The starting design was a 64-residue minibinder that sat with its first helix against a DUF4174 domain-containing protein from Rhizobium.

Target sequence: MYFASKWIMATMTVLGTATMAHSTADQLSQFRWNHRILVIFSDRSDDANYVQQMGALKGTQESVAERDMLIISVVADLAAIIDKPQLKLDAYSLRKRFGAEGRGFRAVLIGKDGGAKLSSNRPITPAELFSTIDAMPMRQSEMR

Starting design: MSDKNLTPREKLMKMIRYIHAALIEFYNLPKVSTDAEMRENMKELLKDPQKREDAKKFAKPIQF

Predicted structure:
């Protein structure tokens, strides 16, 4: 009569594990629904693509702010938010999440919903970046 | 032009449009063109308990 209880415990464990794994590992969850994020991966700060990407963004601070964007730089093992250097991020976890573990330059645009919207191994131009954002339903609602 | 000049009813409609837009974006659903279509679509979406819970989460970041 006692064998049924072991079956019930095993079943409940499997279901709970799968659900939690998808929802709790994301360091970026604190920004979800409030910010769009451009994550820029590079091996070195003097990488030509990295320098080009950062240079293209210098003149766009107002457009970036208007779209609630944060810029995250992941260079070697160091991850930082450009305007919030005091917030600590884990470069290893970000590289694993976005498949950037050893591939040099990557740029990934993350929507307010936490989903990746663009991914590129070359710099994303401001025109492509902003036109992609401006097509998003939440962005269109913000502009109305 | 700014949110500071909106009536309470206009602020509510802006919030409802944003919540609907967030549901569309998060679930990758077809867009709608008019407020009337949006209201009908919202009624259908909110029959789903998960989407009702998500709508509450989407409303929290919106400040009036």
């Amino acid at each position: 009569m006692y064998f049924a209880s072991k079956w019930i415990m095993a079943t409940m464990t499997v279901l709970g594990t799968a659900t939690m794994a998808h929802s709790t590992a994301d360091q970026l969850s604190q920004f979800r629904w409030n910010h769009r994020i451009l994550v820029i991966f590079s091996d070195r700060s003097d990488d030509a693509n990295y320098v080009q990407q950062m240079g293209a963004l210098k003149g766009t601070q107002e457009s970036v702010a208007e779209r609630d964007m944060l810029i995250i730089s992941v260079v070697a093992d160091l991850a930082a938010i450009i305007d919030k250097p005091q917030l600590k991020l884990d470069a290893y976890s970000l590289r694993k999440r976005f498949g950037a573990e050893g591939r040099g330059f990557r740029a990934v645009l993350i929507g307010k919903d936490g989903g990746a919207k663009l991914s590129s191994n070359r710099p994303i131009t401001p025109a492509e970046l902003f036109s992609t954002i401006d097509a998003m339903p939440m962005r269109q609602s913000e502009m109305r | 032009m700014s949110d500071k000049n909106l009536t309470p009813r206009e602020k509510l409609m802006k919030m409802i449009r944003y919540i609907h837009a967030a549901l569309i974006e998060f679930y990758n659903l077809p867009k709608v063109s008019t407020d009337a279509e949006m209201r009908e679509n919202m009624k259908e979406l909110l029959k789903d308990p998960q989407k009702r819970e998500d709508a509450k989460k989407f409303a929290k970041p919106i400040q009036f």

Along that helix, Tyr18, Ala21, Ala22, Ile24 and Glu25 gathered around the target's Pro137 and Met138. Binder Phe26, together with Phe58 from helix 3, met Trp33 in a target loop. Nothing was measured at the bench: all structures and effects came from computational prediction.

The first mutant, p.Ala21Asp, had much lower predicted affinity than the start. Ala21 had rested against target Pro137 and Met138, and with aspartate no reliable pose emerged. Burying a carboxylate against these nonpolar side chains was probably too costly.

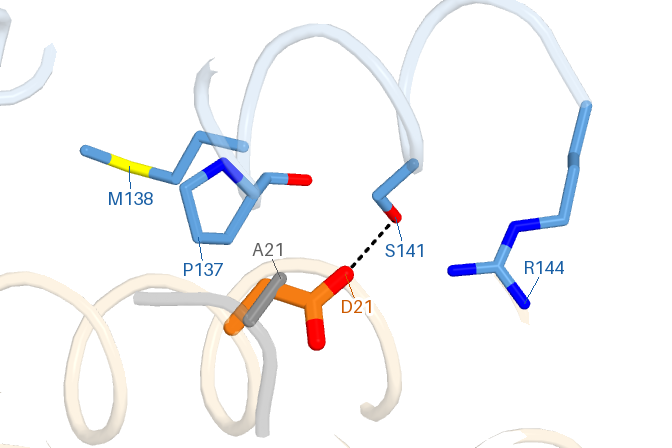
Binder p.Ala21Asp near target Pro137 and Met138, with the old side chain gray, the new one orange and target residues blue. These views use one predicted model apiece and draw its polar contacts as dashes; the description keeps to bonds found in a majority of the models.

With p.Phe58Ser, predicted affinity was also far lower. The helix 3 phenylalanine had leaned on target Trp33, and the mutant could not be placed with confidence. A small, polar serine presumably covered too little of the indole ring.

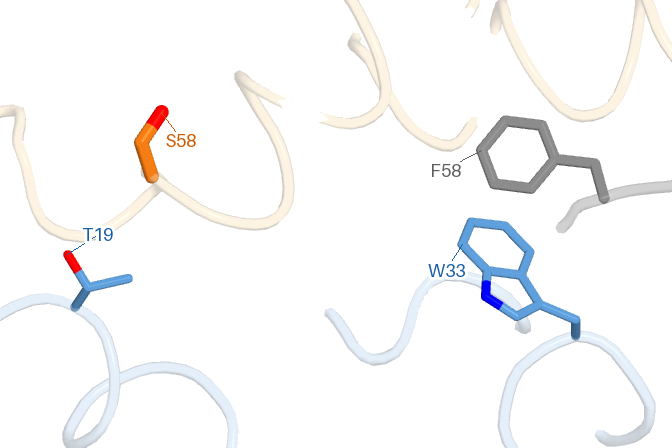
Binder p.Phe58Ser overlaid on the earlier pose, beside target Trp33.

At the same position, p.Phe58Ile gave higher predicted affinity and became the working design. Isoleucine kept the contact with target Trp33, perhaps fitting better as a more compact hydrophobic group. Elsewhere, binder Pro61 reached target Asn34, while binder Lys31 lost its hydrogen bond to the target's Ala135 backbone and its packing against Pro137.

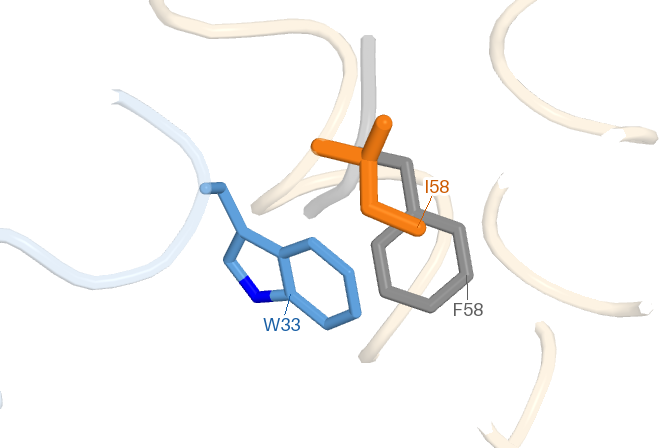
Binder p.Phe58Ile beside target Trp33.

Predicted affinity for p.Ala22Asn + p.Phe26Tyr fell far below that of the working design. Ala22 had touched target Trp33 and Met138, and Phe26 target Arg32, Trp33 and Asp113. No dependable pose remained. Asparagine may have crowded the alanine's site, but the two effects could not be separated.

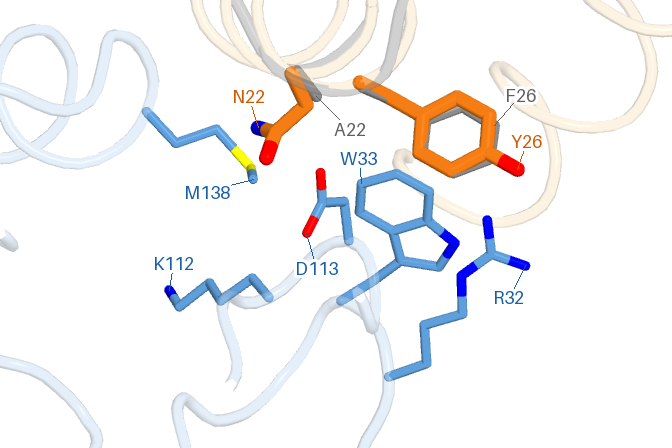
Binder p.Ala22Asn + p.Phe26Tyr on the earlier pose, with target Trp33, Asp113 and Met138.

The pair p.Arg17Lys + p.Glu25Pro lowered predicted affinity sharply, leaving the placement uncertain. Lysine kept the positive charge that Arg17 had held near target Arg144. Glu25 had lain along target Met136, Pro137 and Met138, hydrogen-bonding to the Met138 backbone. Proline could not supply that side-chain bond and may also have distorted helix 1.

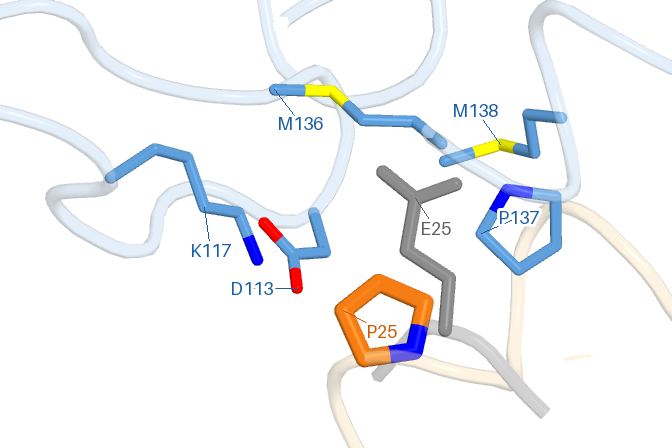
Binder p.Glu25Pro on the earlier pose, with target Met136, Pro137 and Met138.

For p.Glu25Tyr + p.Phe26Asn, predicted affinity was again much lower, with no convincing complex. This mutant gave up both the glutamate that bonded to the target's Met138 backbone and the ring that met target Trp33. Either loss could have mattered.

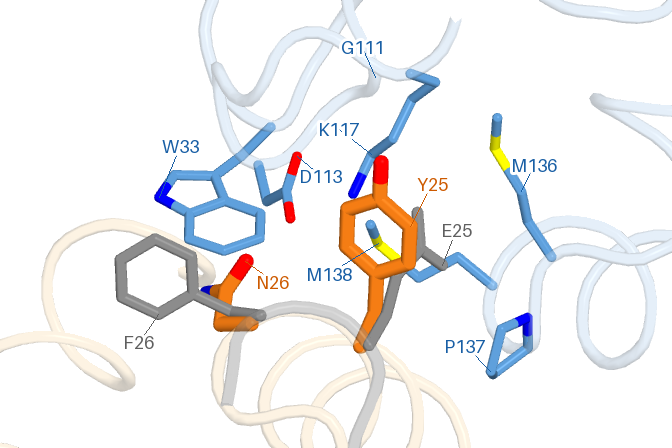
Binder p.Glu25Tyr + p.Phe26Asn on the earlier pose, with target Trp33, Asp113 and Met138.

Combining p.Arg17Glu + p.Ala22Arg brought a large drop in predicted affinity. In principle, glutamate should have relieved the repulsion between binder Arg17 and target Arg144, but no trustworthy pose showed this. A long, charged arginine plausibly did not fit where Ala22 had met target Trp33 and Met138.

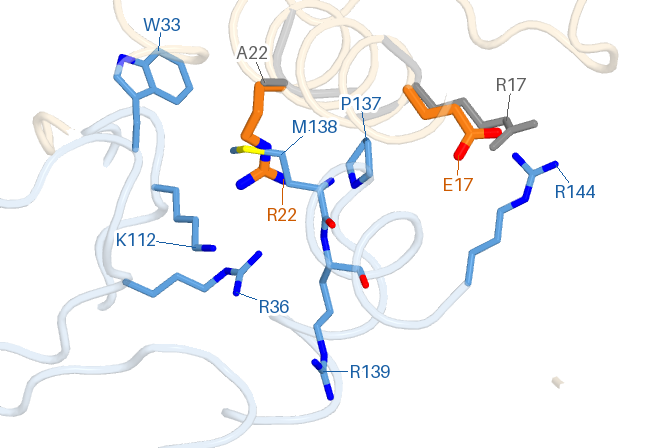
Binder p.Arg17Glu + p.Ala22Arg on the earlier pose, with target Trp33, Met138 and Arg144.

Mutant p.Ala22Tyr + p.Lys31Tyr came out far lower in predicted affinity, its position on the target unresolved. Lys31, in a binder loop, had only grazed target Pro137 and Gln140. A bulky ring replacing the closely packed Ala22 seemed the likelier cause, although that mutation was not tested alone.

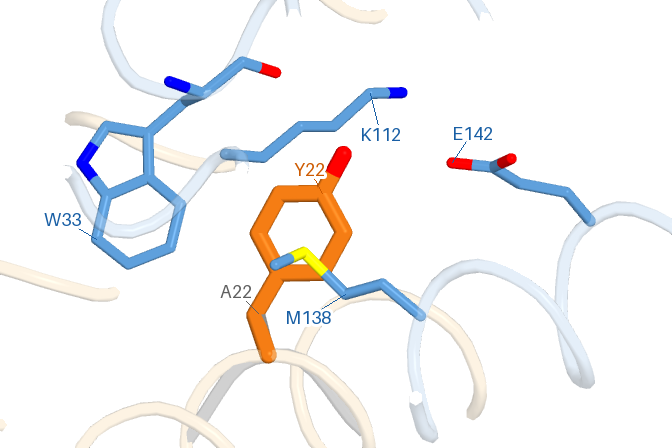
Binder p.Ala22Tyr on the earlier pose, with target Trp33 and Met138.

With p.Arg39Leu + p.Ile58Val, predicted affinity was higher, and both mutations entered the working design. Position 39, in helix 2, made no lasting target contact with either side chain, while valine preserved the packing against target Trp33. The pose shifted, so that binder Phe26 lost contact with target Arg32 and binder Lys57 approached that like charge. These contacts did not explain the gain or assign it to either mutation.

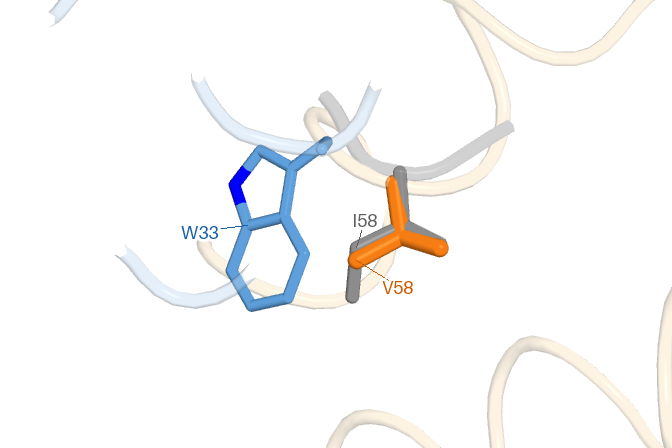
Binder p.Ile58Val beside target Trp33.

Against this working design, p.Tyr18Glu + p.Phe26Arg had much lower predicted affinity and no reliable pose. Tyr18 had hydrogen-bonded to target Lys112 and Glu142 while lying against Met138 and Glu142. Glutamate removed the ring and may have repelled target Glu142. Any effect of arginine at position 26, beside target Trp33 and Asp113, could not be distinguished.

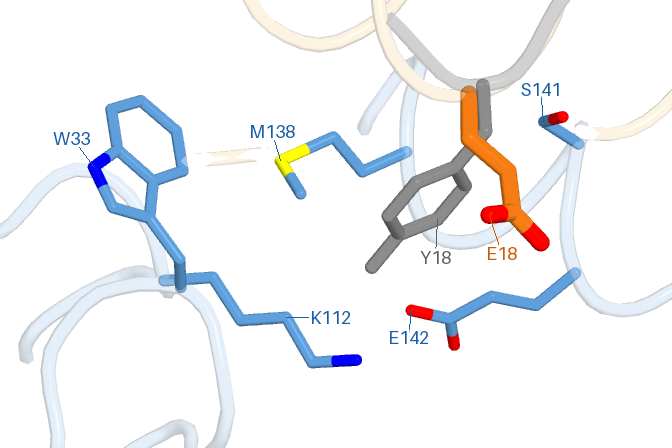
Binder p.Tyr18Glu on the earlier pose, with target Lys112, Met138 and Glu142.

The single mutation p.Tyr18Lys was enough to lower predicted affinity greatly. The binder shifted, and lysine merely brushed target Ser141, reproducing neither the tyrosine's hydrogen bonds nor its packing. This suggested that the site needed an aromatic ring with a polar tip.

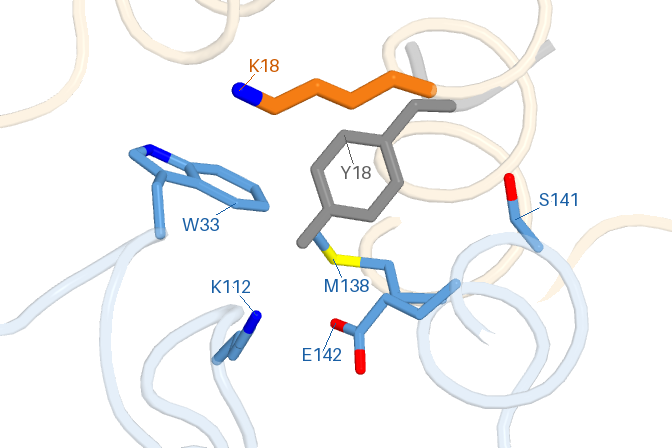
Binder p.Tyr18Lys with target Lys112, Met138, Ser141 and Glu142.

The charge reversal p.Lys57Glu left predicted affinity about the same and was not kept. In helix 3, it replaced a like-charge approach to target Arg32 with a hydrogen bond to target Trp33. The pose moved, and binder Phe26 regained contact with target Arg32, yet these apparently useful changes brought no net benefit.

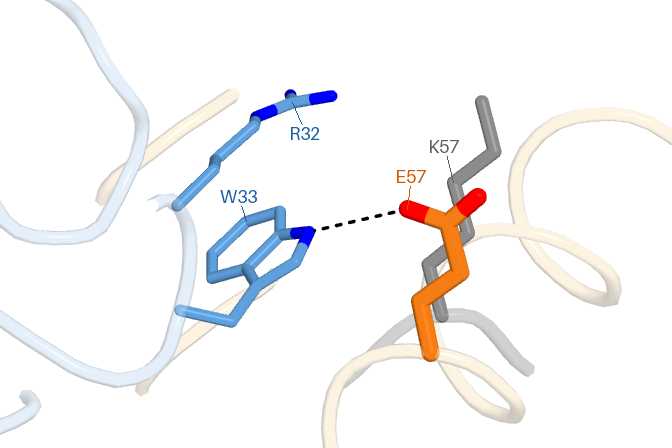
Binder p.Lys57Glu with target Arg32 and Trp33.

Predicted affinity for p.Tyr18Gln + p.Val58Leu was far lower, and the complex was poorly defined. Glutamine could form hydrogen bonds but lacked the ring that had covered target Met138, a likely liability. Leucine may also have altered the fit against target Trp33.

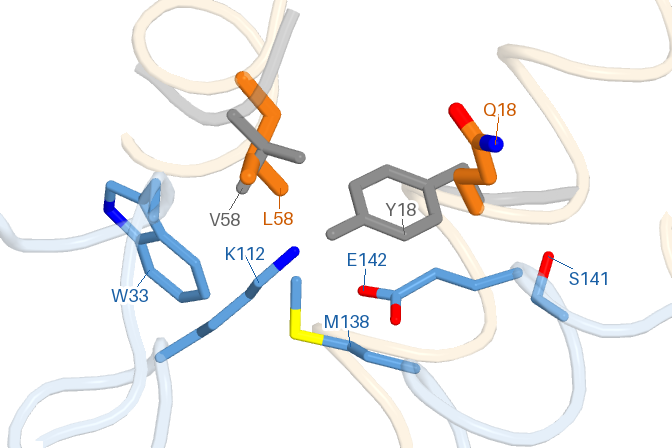
Binder p.Tyr18Gln + p.Val58Leu on the earlier pose, with target Trp33, Met138 and Glu142.

In the binder loop, p.Lys31Trp gave lower predicted affinity. Lys31 had hydrogen-bonded to target Gln140 in the working design, whereas tryptophan rested on target Pro137 in a shifted pose. The nonpolar contact apparently did not make up for the lost bond or the movement.

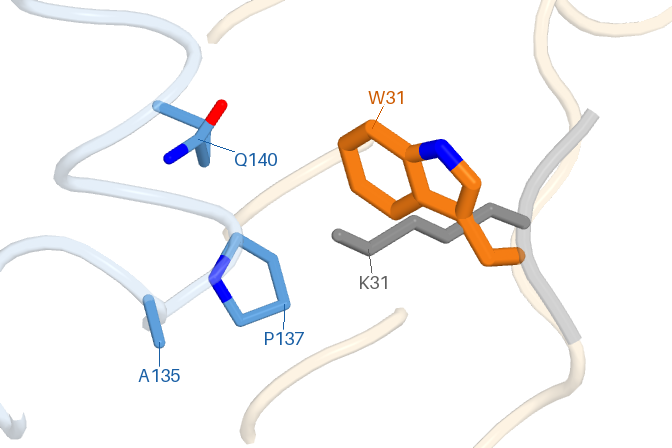
Binder p.Lys31Trp with target Pro137 and Gln140.

The mutations p.Arg17Tyr + p.Tyr18Met together sent predicted affinity much lower, with no credible placement. Tyrosine at position 17 removed a like charge near target Arg144. However, methionine could not replace the hydroxyl of Tyr18 beside target Lys112 and Glu142, a loss that probably outweighed any relief.

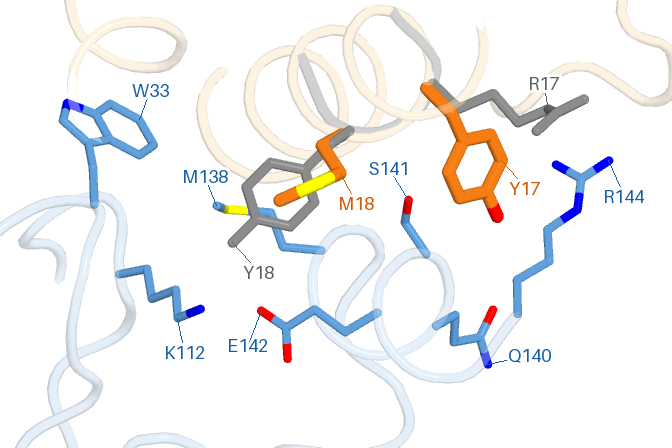
Binder p.Arg17Tyr + p.Tyr18Met on the earlier pose, with target Lys112, Glu142 and Arg144.

At the binder's N-terminus, p.Met1Tyr made no appreciable difference to predicted affinity and was set aside. Methionine had only skimmed target Glu142 and Met143, and tyrosine found no consistent partner. Although the pose shifted, this position seemed peripheral.

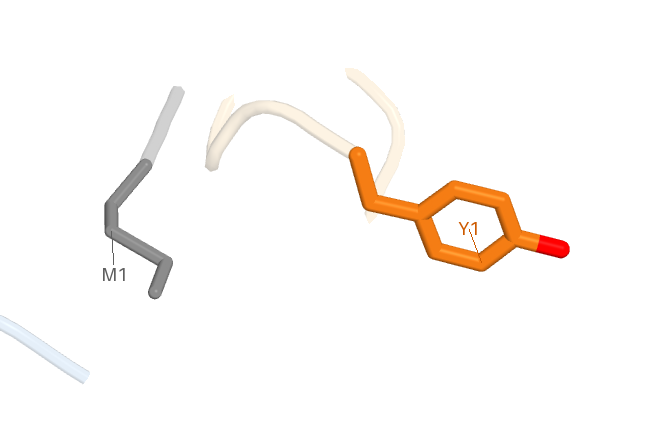
Binder p.Met1Tyr, with the old binder overlaid on the new pose.

After p.Pro61Lys, predicted affinity was essentially unchanged, so proline stayed. This loop position went from glancing contact with target Trp33 and Asn34 to packing against both as the binder moved. Closer contact here was evidently not enough to help.

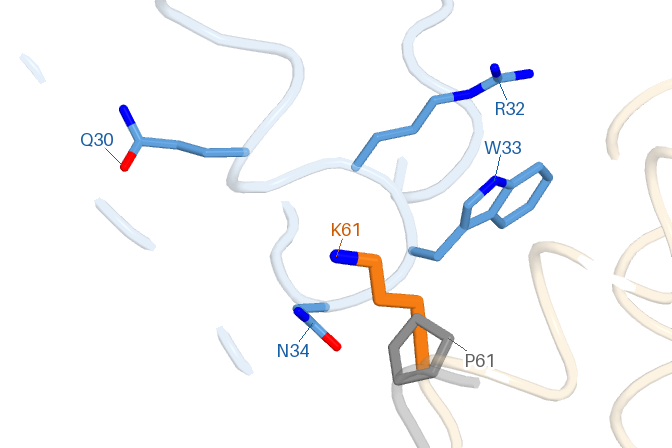
Binder p.Pro61Lys with target Trp33 and Asn34.

Mutant p.Ile24Trp + p.Glu25Tyr showed far lower predicted affinity and could not be positioned reliably. Both original helix 1 residues had touched target Pro137. Large aromatic replacements may have crowded that surface, besides removing the glutamate's bond to the target backbone.

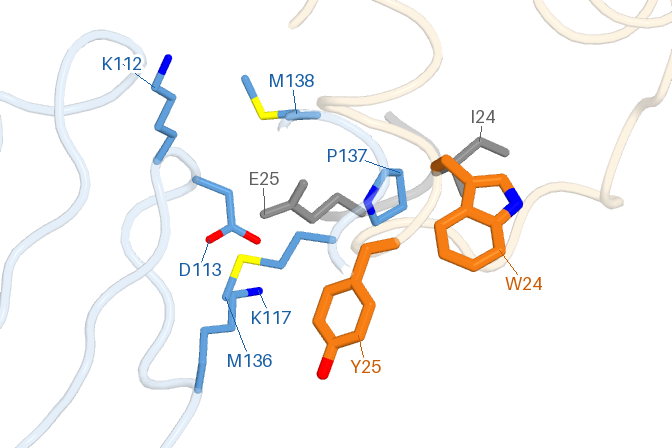
Binder p.Ile24Trp + p.Glu25Tyr on the earlier pose, with target Met136, Pro137 and Met138.

With p.Phe26Lys, predicted affinity was higher, and the mutation was kept. Like phenylalanine, lysine lay against target Trp33 and Asp113. Its aliphatic stem plausibly suited the indole while its charge complemented the aspartate, although no salt bridge was seen. Binder Asp54 and Lys57 also settled against target Trp33, and Lys57 no longer sat close to target Arg32.

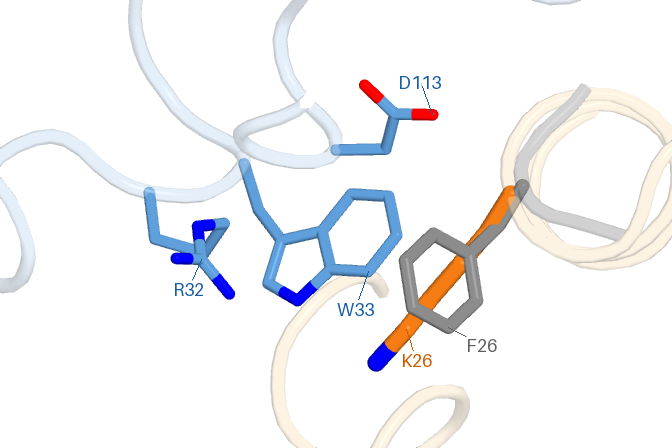
Binder p.Phe26Lys with target Arg32, Trp33 and Asp113.

That mutant was the best design overall. It carried p.Phe26Lys + p.Arg39Leu + p.Phe58Val relative to the start, with much higher predicted affinity and a confidently modelled interface.

Final design: MSDKNLTPREKLMKMIRYIHAALIEKYNLPKVSTDAEMLENMKELLKDPQKREDAKKVAKPIQF

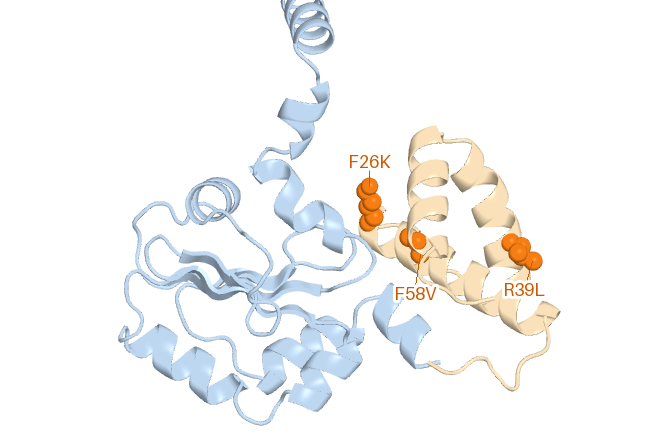
The whole final complex, with the target pale blue, the binder pale orange and side chains that differ from the start as orange spheres.

The predictions favored a binder that covered two patches of this target. Around target Pro137 and Met138, they favored binder Tyr18, which combined packing with hydrogen bonds to target Lys112 and Glu142, alongside small alanines at 21 and 22, isoleucine at 24, and a glutamate at 25 bonding to the target backbone. The evidence for positions 22, 24 and 25 came only from paired mutations. Around target Trp33, they favored a compact, branched hydrophobic side chain at binder position 58 and a lysine at 26 that also reached target Asp113. In the binder loop, Lys31, bonding to target Gln140, was preferred over tryptophan. The changes to avoid, as modelled, were replacing Tyr18, placing an acid at 21, reducing 58 to serine and, less certainly, adding bulk at 22, 24 or 25 or a proline within helix 1.